The binder covered two neighbouring patches on the surface of oligoribonuclease. One was a helical stretch presenting a tryptophan among charged residues. The other ran from helices into a loop, with nonpolar side chains bordered by lysines and arginines.

Target sequence: MADDRLVWMDLEMTGLDPERERILEIASLVTDFDLDEIAAGPELVLRQPDEVLAAMDDWNRRQHAASGLTERSRRSATDEALAETATLEFLRRHVAEGAAPLAGNSVHHDRRFLTQFMPRLAAYLHYRNVDVSTVKELARHWYPAVFARRPPKRKSHRALDDIRESIAELRYYRETIFR

Starting minibinder, 70 residues: SEGIPVEDWTPEQFQAFKDKKYSEAARKEGFTEEEIAQFLQFVKDNPGLYSMESAVDQFIGLLILKREKQ

Predicted starting complex, target first:
């Protein structure tokens, strides 16, 4: 039971390099391997200091200002430690320590940031990934008609909705490519 | 950075910056100059609907479907 679950995460960051950048938002969700949603976790915006927010490059500054994430980060009462603890409390209710792979899109970026800033959360996950971006890359090259007909992934205001769209995309590939 | 804060940019400055970033992403995917122009128009026709990565993927899908009709 606990050994057959996936932890889905979506992180928003100030940029790509965890040596210079910080986490702005984290969302989590647990499914089984049939991709049925078991529980939705917290959506948490992390407070970051003004100097971190001001140091973003022009692209990230524009994107996060337009979405409102920069202002929500400035105002948030949730720091990195509290966000890590809240996410761990959620995961402990649904998966055993070390048992669940990390699922999502390009999750190697997420793991780098988790290892740097939320090491207890990083250590709670199994080391294996279920990365929808990898499956998408293969579909584009090996099954281009399947790729072209995938459900569109539209911009959302909710990190949990982005996770659910990633789950739907993986389910689509399961039904069209994995026989 | 450019020396002018992004919050002080005119709408034209925002559009030029966006066009540059989207064109760079399209070239990484091997789009021809004609396809880049079509892609930039696709983005302008669908404001706020896609992230940059999703817009690229969506346009690649449209190109694939266009080839099937020929």

At the outset, the binder's opening loop and helix 1 lay against target Asp58, Trp59, Arg61 and Arg62, while helix 3 crossed the second patch, from target Lys136 to Arg150. All structures and effects on binding came from a predictive model, and none was measured. At each step, a script made two substitutions in the best design so far, called the current lead.

## Step 1: V6L and Q58E

Predicted affinity after V6L and Q58E stood level with that of the current lead, which was retained. In the opening loop, binder Val6 had rested against target Asp58 and Arg61, whereas leucine only grazed Arg61. On helix 3, binder Glu58 turned a marginal contact with target Arg150 into a salt bridge. The loss and the gain may have cancelled.

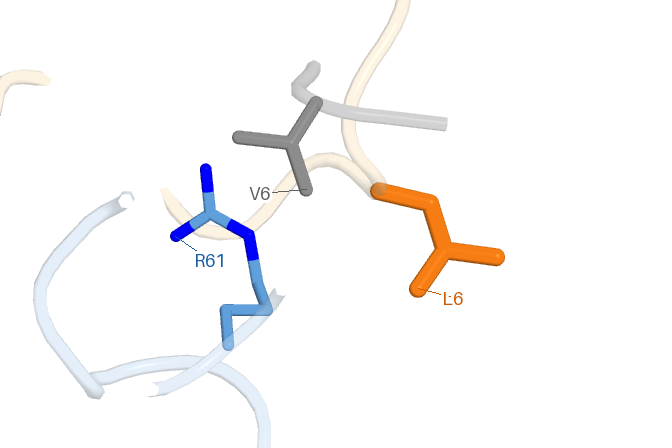
V6L beside target Arg61, with the old binder laid onto the new pose, the old side chain gray, the new one orange and the target residue blue. Dashes in these pictures mark polar contacts in a single prediction; some don't hold up in repeat predictions, and the text doesn't count them.

## Step 2: E7H and I64L

Computationally, the binder carrying E7H and I64L bound less favorably than the current lead. Binder loop position 7 lost a faint contact with target Arg61. On helix 3, Leu64 still met target Pro144 and Phe147 but no longer Ala148, suggesting that isoleucine's branching fitted this nonpolar patch better.

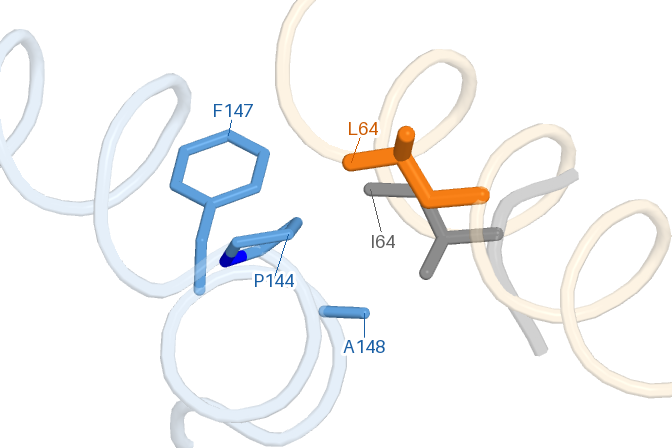
I64L with target Pro144, Phe147 and Ala148.

## Step 3: I60F and L65W

Against the target, the I60F and L65W form was predicted to perform far worse than the current lead. On binder helix 3, Ile60 had lain against target Arg140 and Phe147, and Leu65 against target Ala148 and Arg149. The variant could not be placed reliably, so crowding by the larger aromatic rings remained a conjecture.

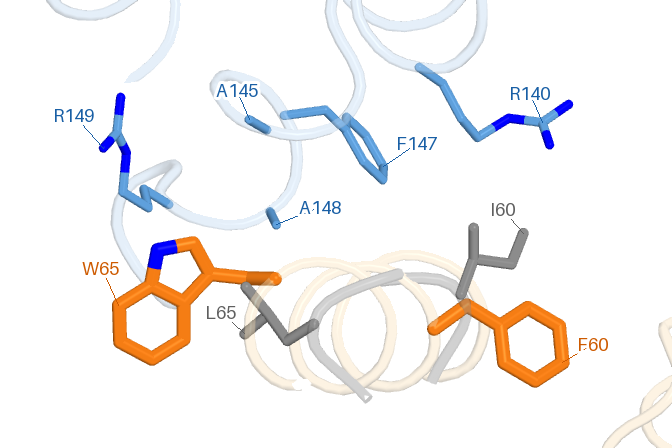
L65W and I60F with target Arg140, Phe147, Ala148 and Arg149.

## Step 4: F17H and Q58H

Modelled affinity after F17H and Q58H fell below that of the current lead. Phe17, on binder helix 1, had packed against target Asp58 and Trp59, which the smaller, more polar histidine only brushed. Binder position 58 stayed marginally near target Arg150 and lost its light touch on Pro152. Poorer packing around the tryptophan seemed the likelier cause.

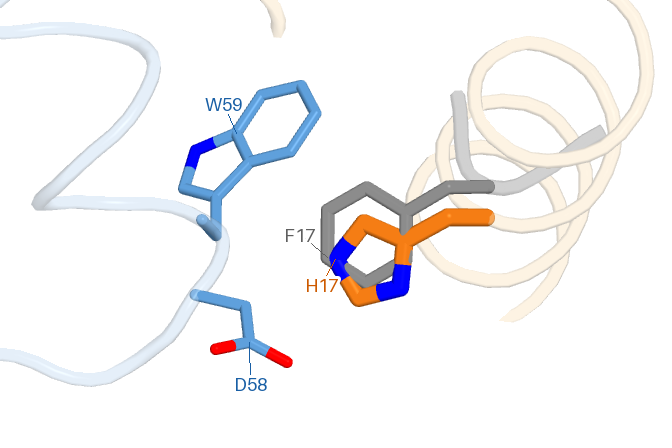
F17H with target Asp58 and Trp59.

## Step 5: G48Q and S54N

The binder carrying G48Q and S54N was computed to bind far less favorably than the current lead. Its loop residue Gly48 and helix 3 residue Ser54 had only skimmed target Lys155 and Lys153, respectively, and the variant's placement was uncertain. These contacts did not explain so large a loss, although the loop may have needed glycine's backbone freedom.

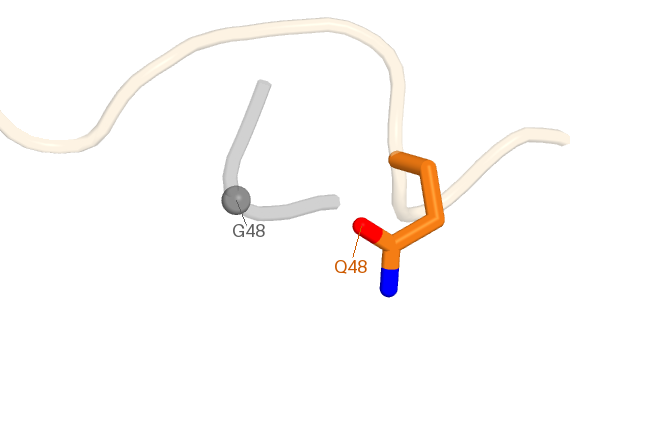
G48Q, with the variant laid onto the earlier design's pose and no target residue near enough to draw.

## Step 6: F14E and K21P

In the model, the F14E and K21P form performed worse than the current lead. Binder position 14 lost its packing against target Arg62. Pro21 touched target Trp59 as lysine had, but binder Phe17 no longer packed against target Asp58 and Trp59, nor binder Val6 against that aspartate. Proline, lacking a backbone amide hydrogen, may have distorted helix 1.

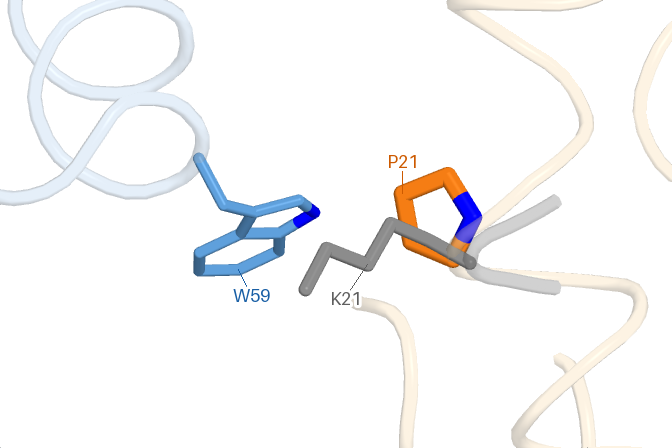
K21P with target Trp59.

## Step 7: K18D and F31L

Predicted affinity after K18D and F31L stood above that of the current lead, and both were carried forward. On binder helix 1, Lys18 had made no lasting contact, whereas aspartate formed a salt bridge with target Arg62. Binder loop position 31 remained off the interface, and binder Glu53 gained a bridge to target Lys136. Placing a negative charge near the arginine was the plausible benefit, though it was not tested alone.

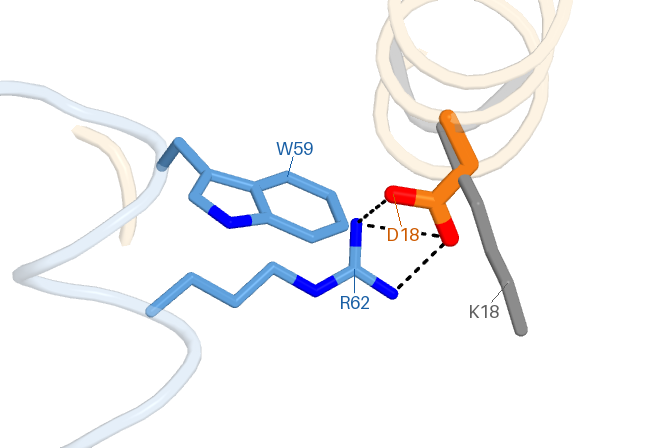
K18D with target Trp59 and Arg62.

## Step 8: F14P and K21P

Computationally, the binder carrying F14P and K21P bound much less favorably than the current lead. Binder Phe14 and Lys21 had met target Arg62 and Trp59, respectively, and no dependable arrangement emerged for the variant. Two prolines probably disrupted the helix that presented these side chains.

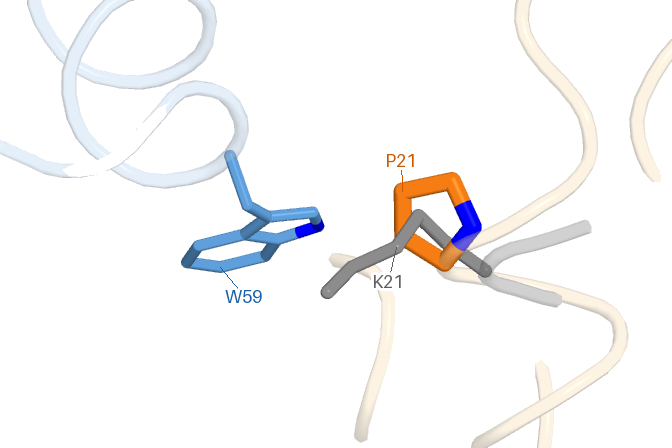
K21P beside target Trp59.

## Step 9: L49Q and S54W

The L49Q and S54W form was expected to perform worse than the current lead. Binder loop position 49 lost its backbone hydrogen bond with target Lys155, leaving only glancing contacts. Binder Trp54 reached target Arg150, Lys153 and Glu169, well beyond serine's range, but binder Asp57 lost its backbone hydrogen bond to target Arg150. The added packing apparently did not repay these losses.

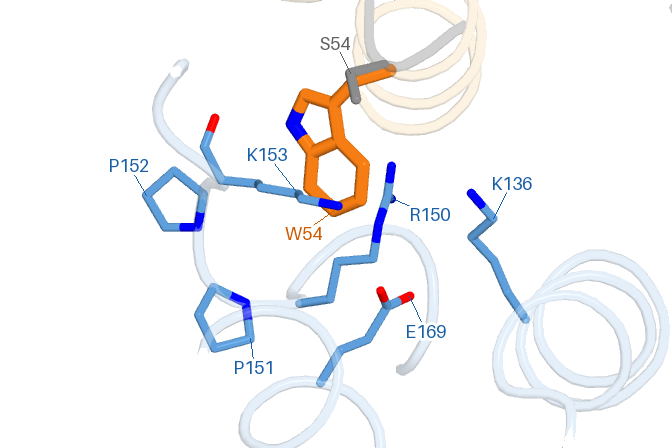
S54W with target Arg150, Lys153, Glu169 and nearby residues.

## Step 10: E29I and S51F

Computed affinity after E29I and S51F stood below that of the current lead. On binder helix 1, isoleucine could not keep the salt bridge from Glu29 to target Arg140. In the binder loop, Phe51 settled against target Lys155, which serine had scarcely reached, while binder Glu53 lost its bridge to target Lys136. Either substitution could have been responsible.

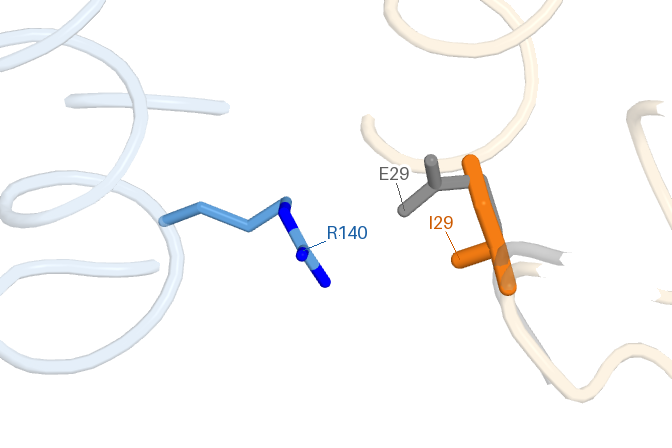
E29I with target Arg140.

## Step 11: Q38E and S54E

The binder carrying Q38E and S54E was predicted to bind more favorably than the current lead, and replaced it. Position 38, on binder helix 2, made no stable contact before or after. Where serine had grazed target Lys153, binder Glu54 packed against it, hydrogen-bonded to its backbone and formed a salt bridge with target Arg150. Binder Gln58 also settled onto target Pro152.

An acid appeared to suit this basic loop despite some costs: binder Glu53 lost its bridge to target Lys136, and binder Asp57 lost both its packing there and its backbone hydrogen bond to target Arg150.

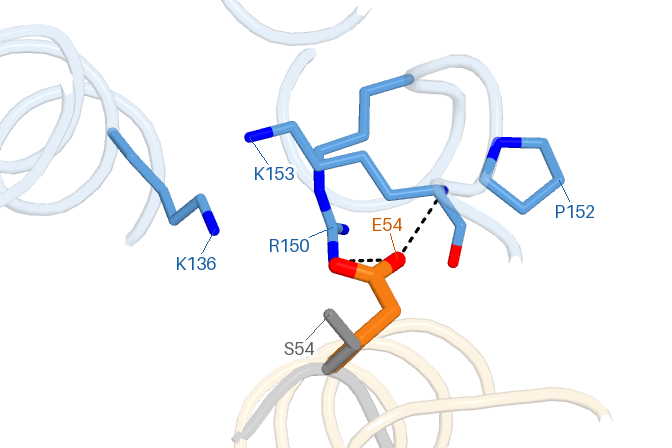
S54E with target Lys136, Arg150, Pro152 and Lys153.

## Step 12: W9R and I64V

Against the modelled target, the W9R and I64V form performed worse than the current lead. Binder loop position 9 exchanged packing against target Asp58 for a salt bridge, and the shorter binder Val64 lost target Phe147. Contacts from binder Val6, Glu54 and Gln58 also lapsed. As with leucine at position 64, incomplete coverage of the nonpolar patch may have contributed.

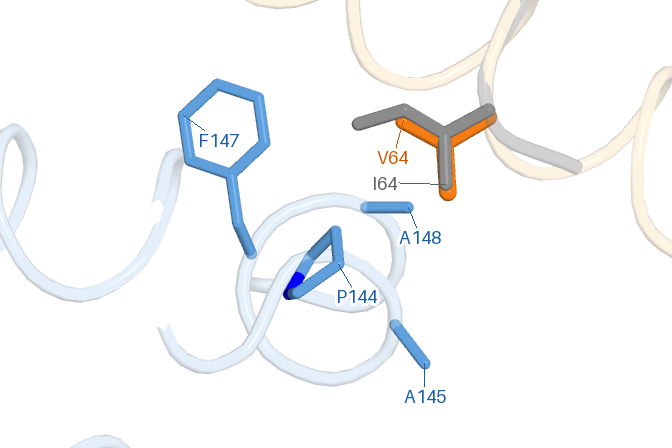
I64V with target Pro144, Ala145, Phe147 and Ala148.

## Step 13: W9M and E68K

Predicted affinity after W9M and E68K lay below that of the current lead. Binder Met9 lacked tryptophan's hold on target Asp58. Near the end of helix 3, Lys68 rested on target Ala145 instead of bridging to Arg149, which also lost contact with binder Leu65. New packing between binder Phe17 and target Arg62 seemingly could not offset the missing ring and reversed charge.

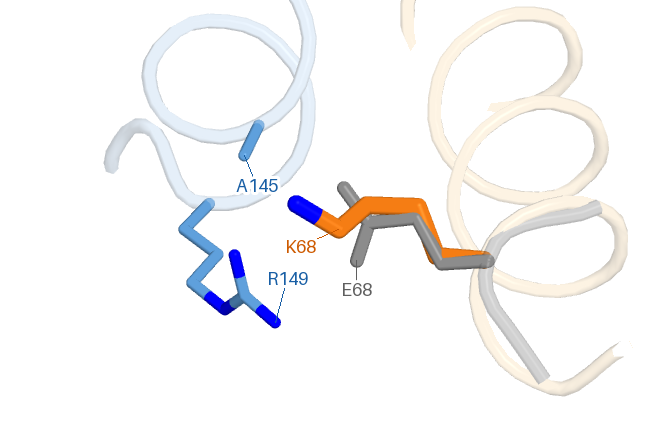
E68K with target Ala145 and Arg149.

## Step 14: S51W and M52F

Computationally, the binder carrying S51W and M52F bound unfavorably compared with the current lead. Binder position 51 traded a faint contact with target Lys155 for equally faint ones with Glu12 and Asp162. Binder Phe52 met target Trp59 as methionine had, but binder Tyr22 lost its packing there, and binder Glu54 and Gln58 lost contacts with the target loop. The extra bulk may have displaced these neighbours.

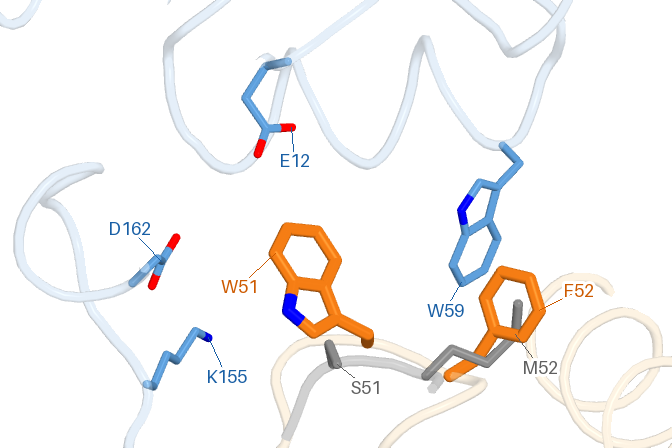
S51W and M52F with target Glu12, Trp59, Lys155 and Asp162.

## Step 15: D18A and A37E

The D18A and A37E form was predicted to perform worse than the current lead. Binder Ala18 gave up the salt bridge with target Arg62 and merely brushed Trp59. Position 37, on binder helix 2, stayed clear of the target, so the lost bridge was the more likely explanation.

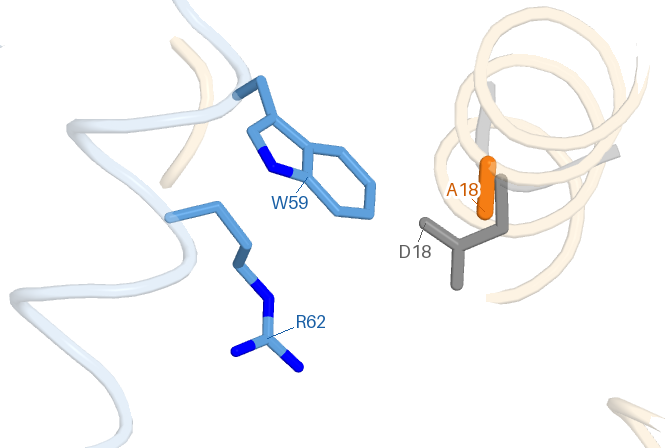
D18A with target Trp59 and Arg62.

## Step 16: E29L and Q58M

Modelled affinity after E29L and Q58M stood level with that of the current lead, and neither was kept. Binder Met58 lay against target Pro152 as glutamine had, while binder Leu29 lost the bridge to target Arg140. Unless methionine compensated, that bridge was dispensable, which cast doubt on its part in the decline at step 10.

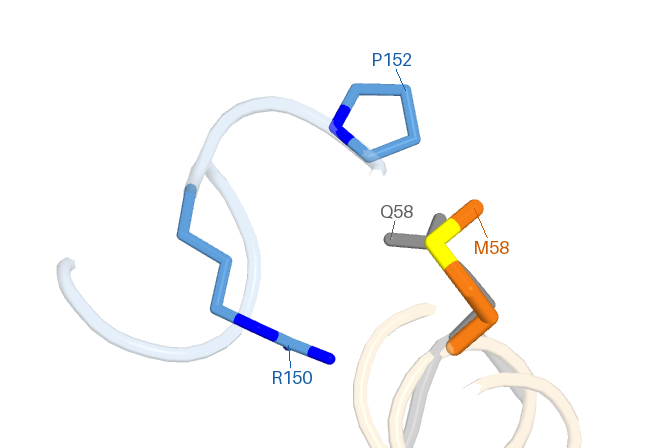
Q58M with target Arg150 and Pro152.

## Step 17: D18K and E54S

The binder carrying D18K and E54S was computed to bind less favorably than the current lead. These reversions removed the bridges to target Arg62 and Arg150 and loosened contact with Pro152 and Lys153. Binder Glu53 and Asp57 regained contacts with target Lys136, and binder Val6 gained a backbone hydrogen bond to target Arg62, but these apparently could not replace the two acids.

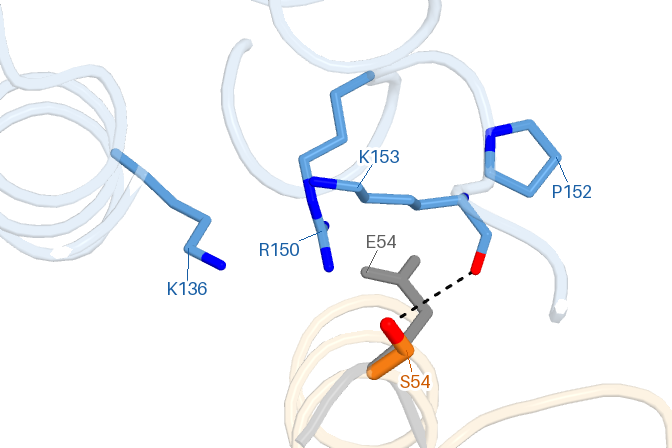
E54S with target Lys136, Arg150, Pro152 and Lys153.

## Step 18: F14E and K66E

Against the target, the F14E and K66E form was predicted to perform better than the current lead, and both substitutions were kept. Binder Glu14 packed against target Arg62 as phenylalanine had, without a salt bridge, and binder Trp9 joined it there. Position 66, on binder helix 3, made no persistent contact in either form. A more negative binder may have better complemented the basic surface. F14E had fared differently in step 6, where it came with a proline and binder position 18 was still lysine.

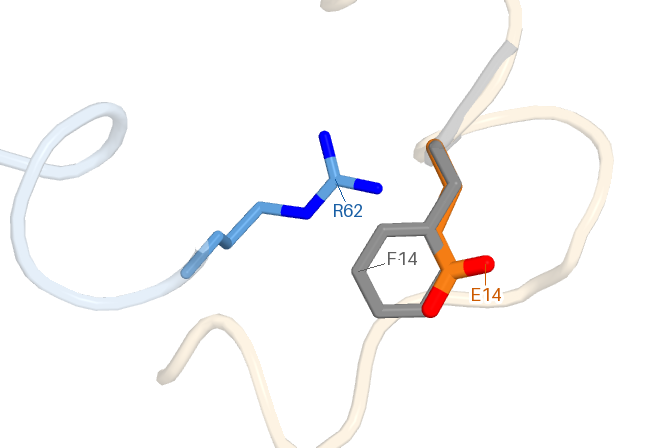
F14E with target Arg62.

## The resulting design

The best design carried F14E, K18D, F31L, Q38E, S54E and K66E. It was predicted to bind far better than the starting design, and its interface was modelled with confidence.

Final sequence: SEGIPVEDWTPEQEQAFDDKKYSEAARKEGLTEEEIAEFLQFVKDNPGLYSMEEAVDQFIGLLILEREKQ

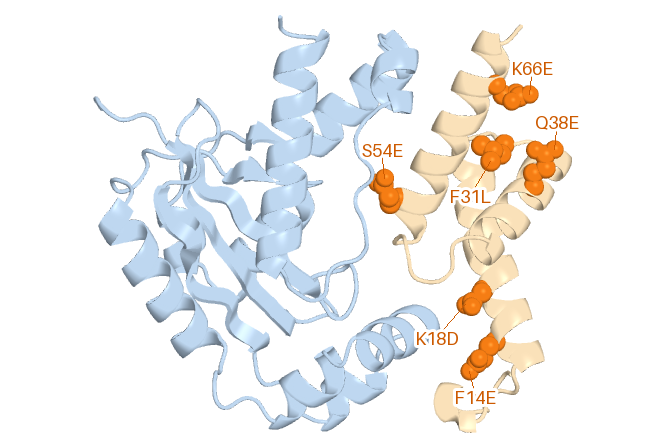
The whole final complex, with the target pale blue, the binder pale orange and side chains differing from the start as orange spheres.

The predictions favored a binder that kept closely fitted nonpolar packing and surrounded it with acids. Binder Trp9, Phe17, Tyr22 and Met52 supplied aromatic or nonpolar cover for target Asp58 and Trp59. The aliphatic binder residues Ile60, Ile64 and Leu65 covered the patch around target Phe147 and Ala148, with isoleucine giving the fullest contact at position 64. Acids were favored at binder position 18, facing target Arg62, at 54, facing target Lys136 and Arg150, and probably at 68, facing target Arg149. Binder positions 29 and 58 appeared more tolerant.

The predictions disfavored prolines in helix 1, new aromatic bulk at binder positions 51, 52, 54, 60 and 65, lysines facing target arginines, and changes to binder Gly48 and Leu49, where the backbone paired with target Lys155. Because substitutions always came in pairs, each of these preferences remained an inference.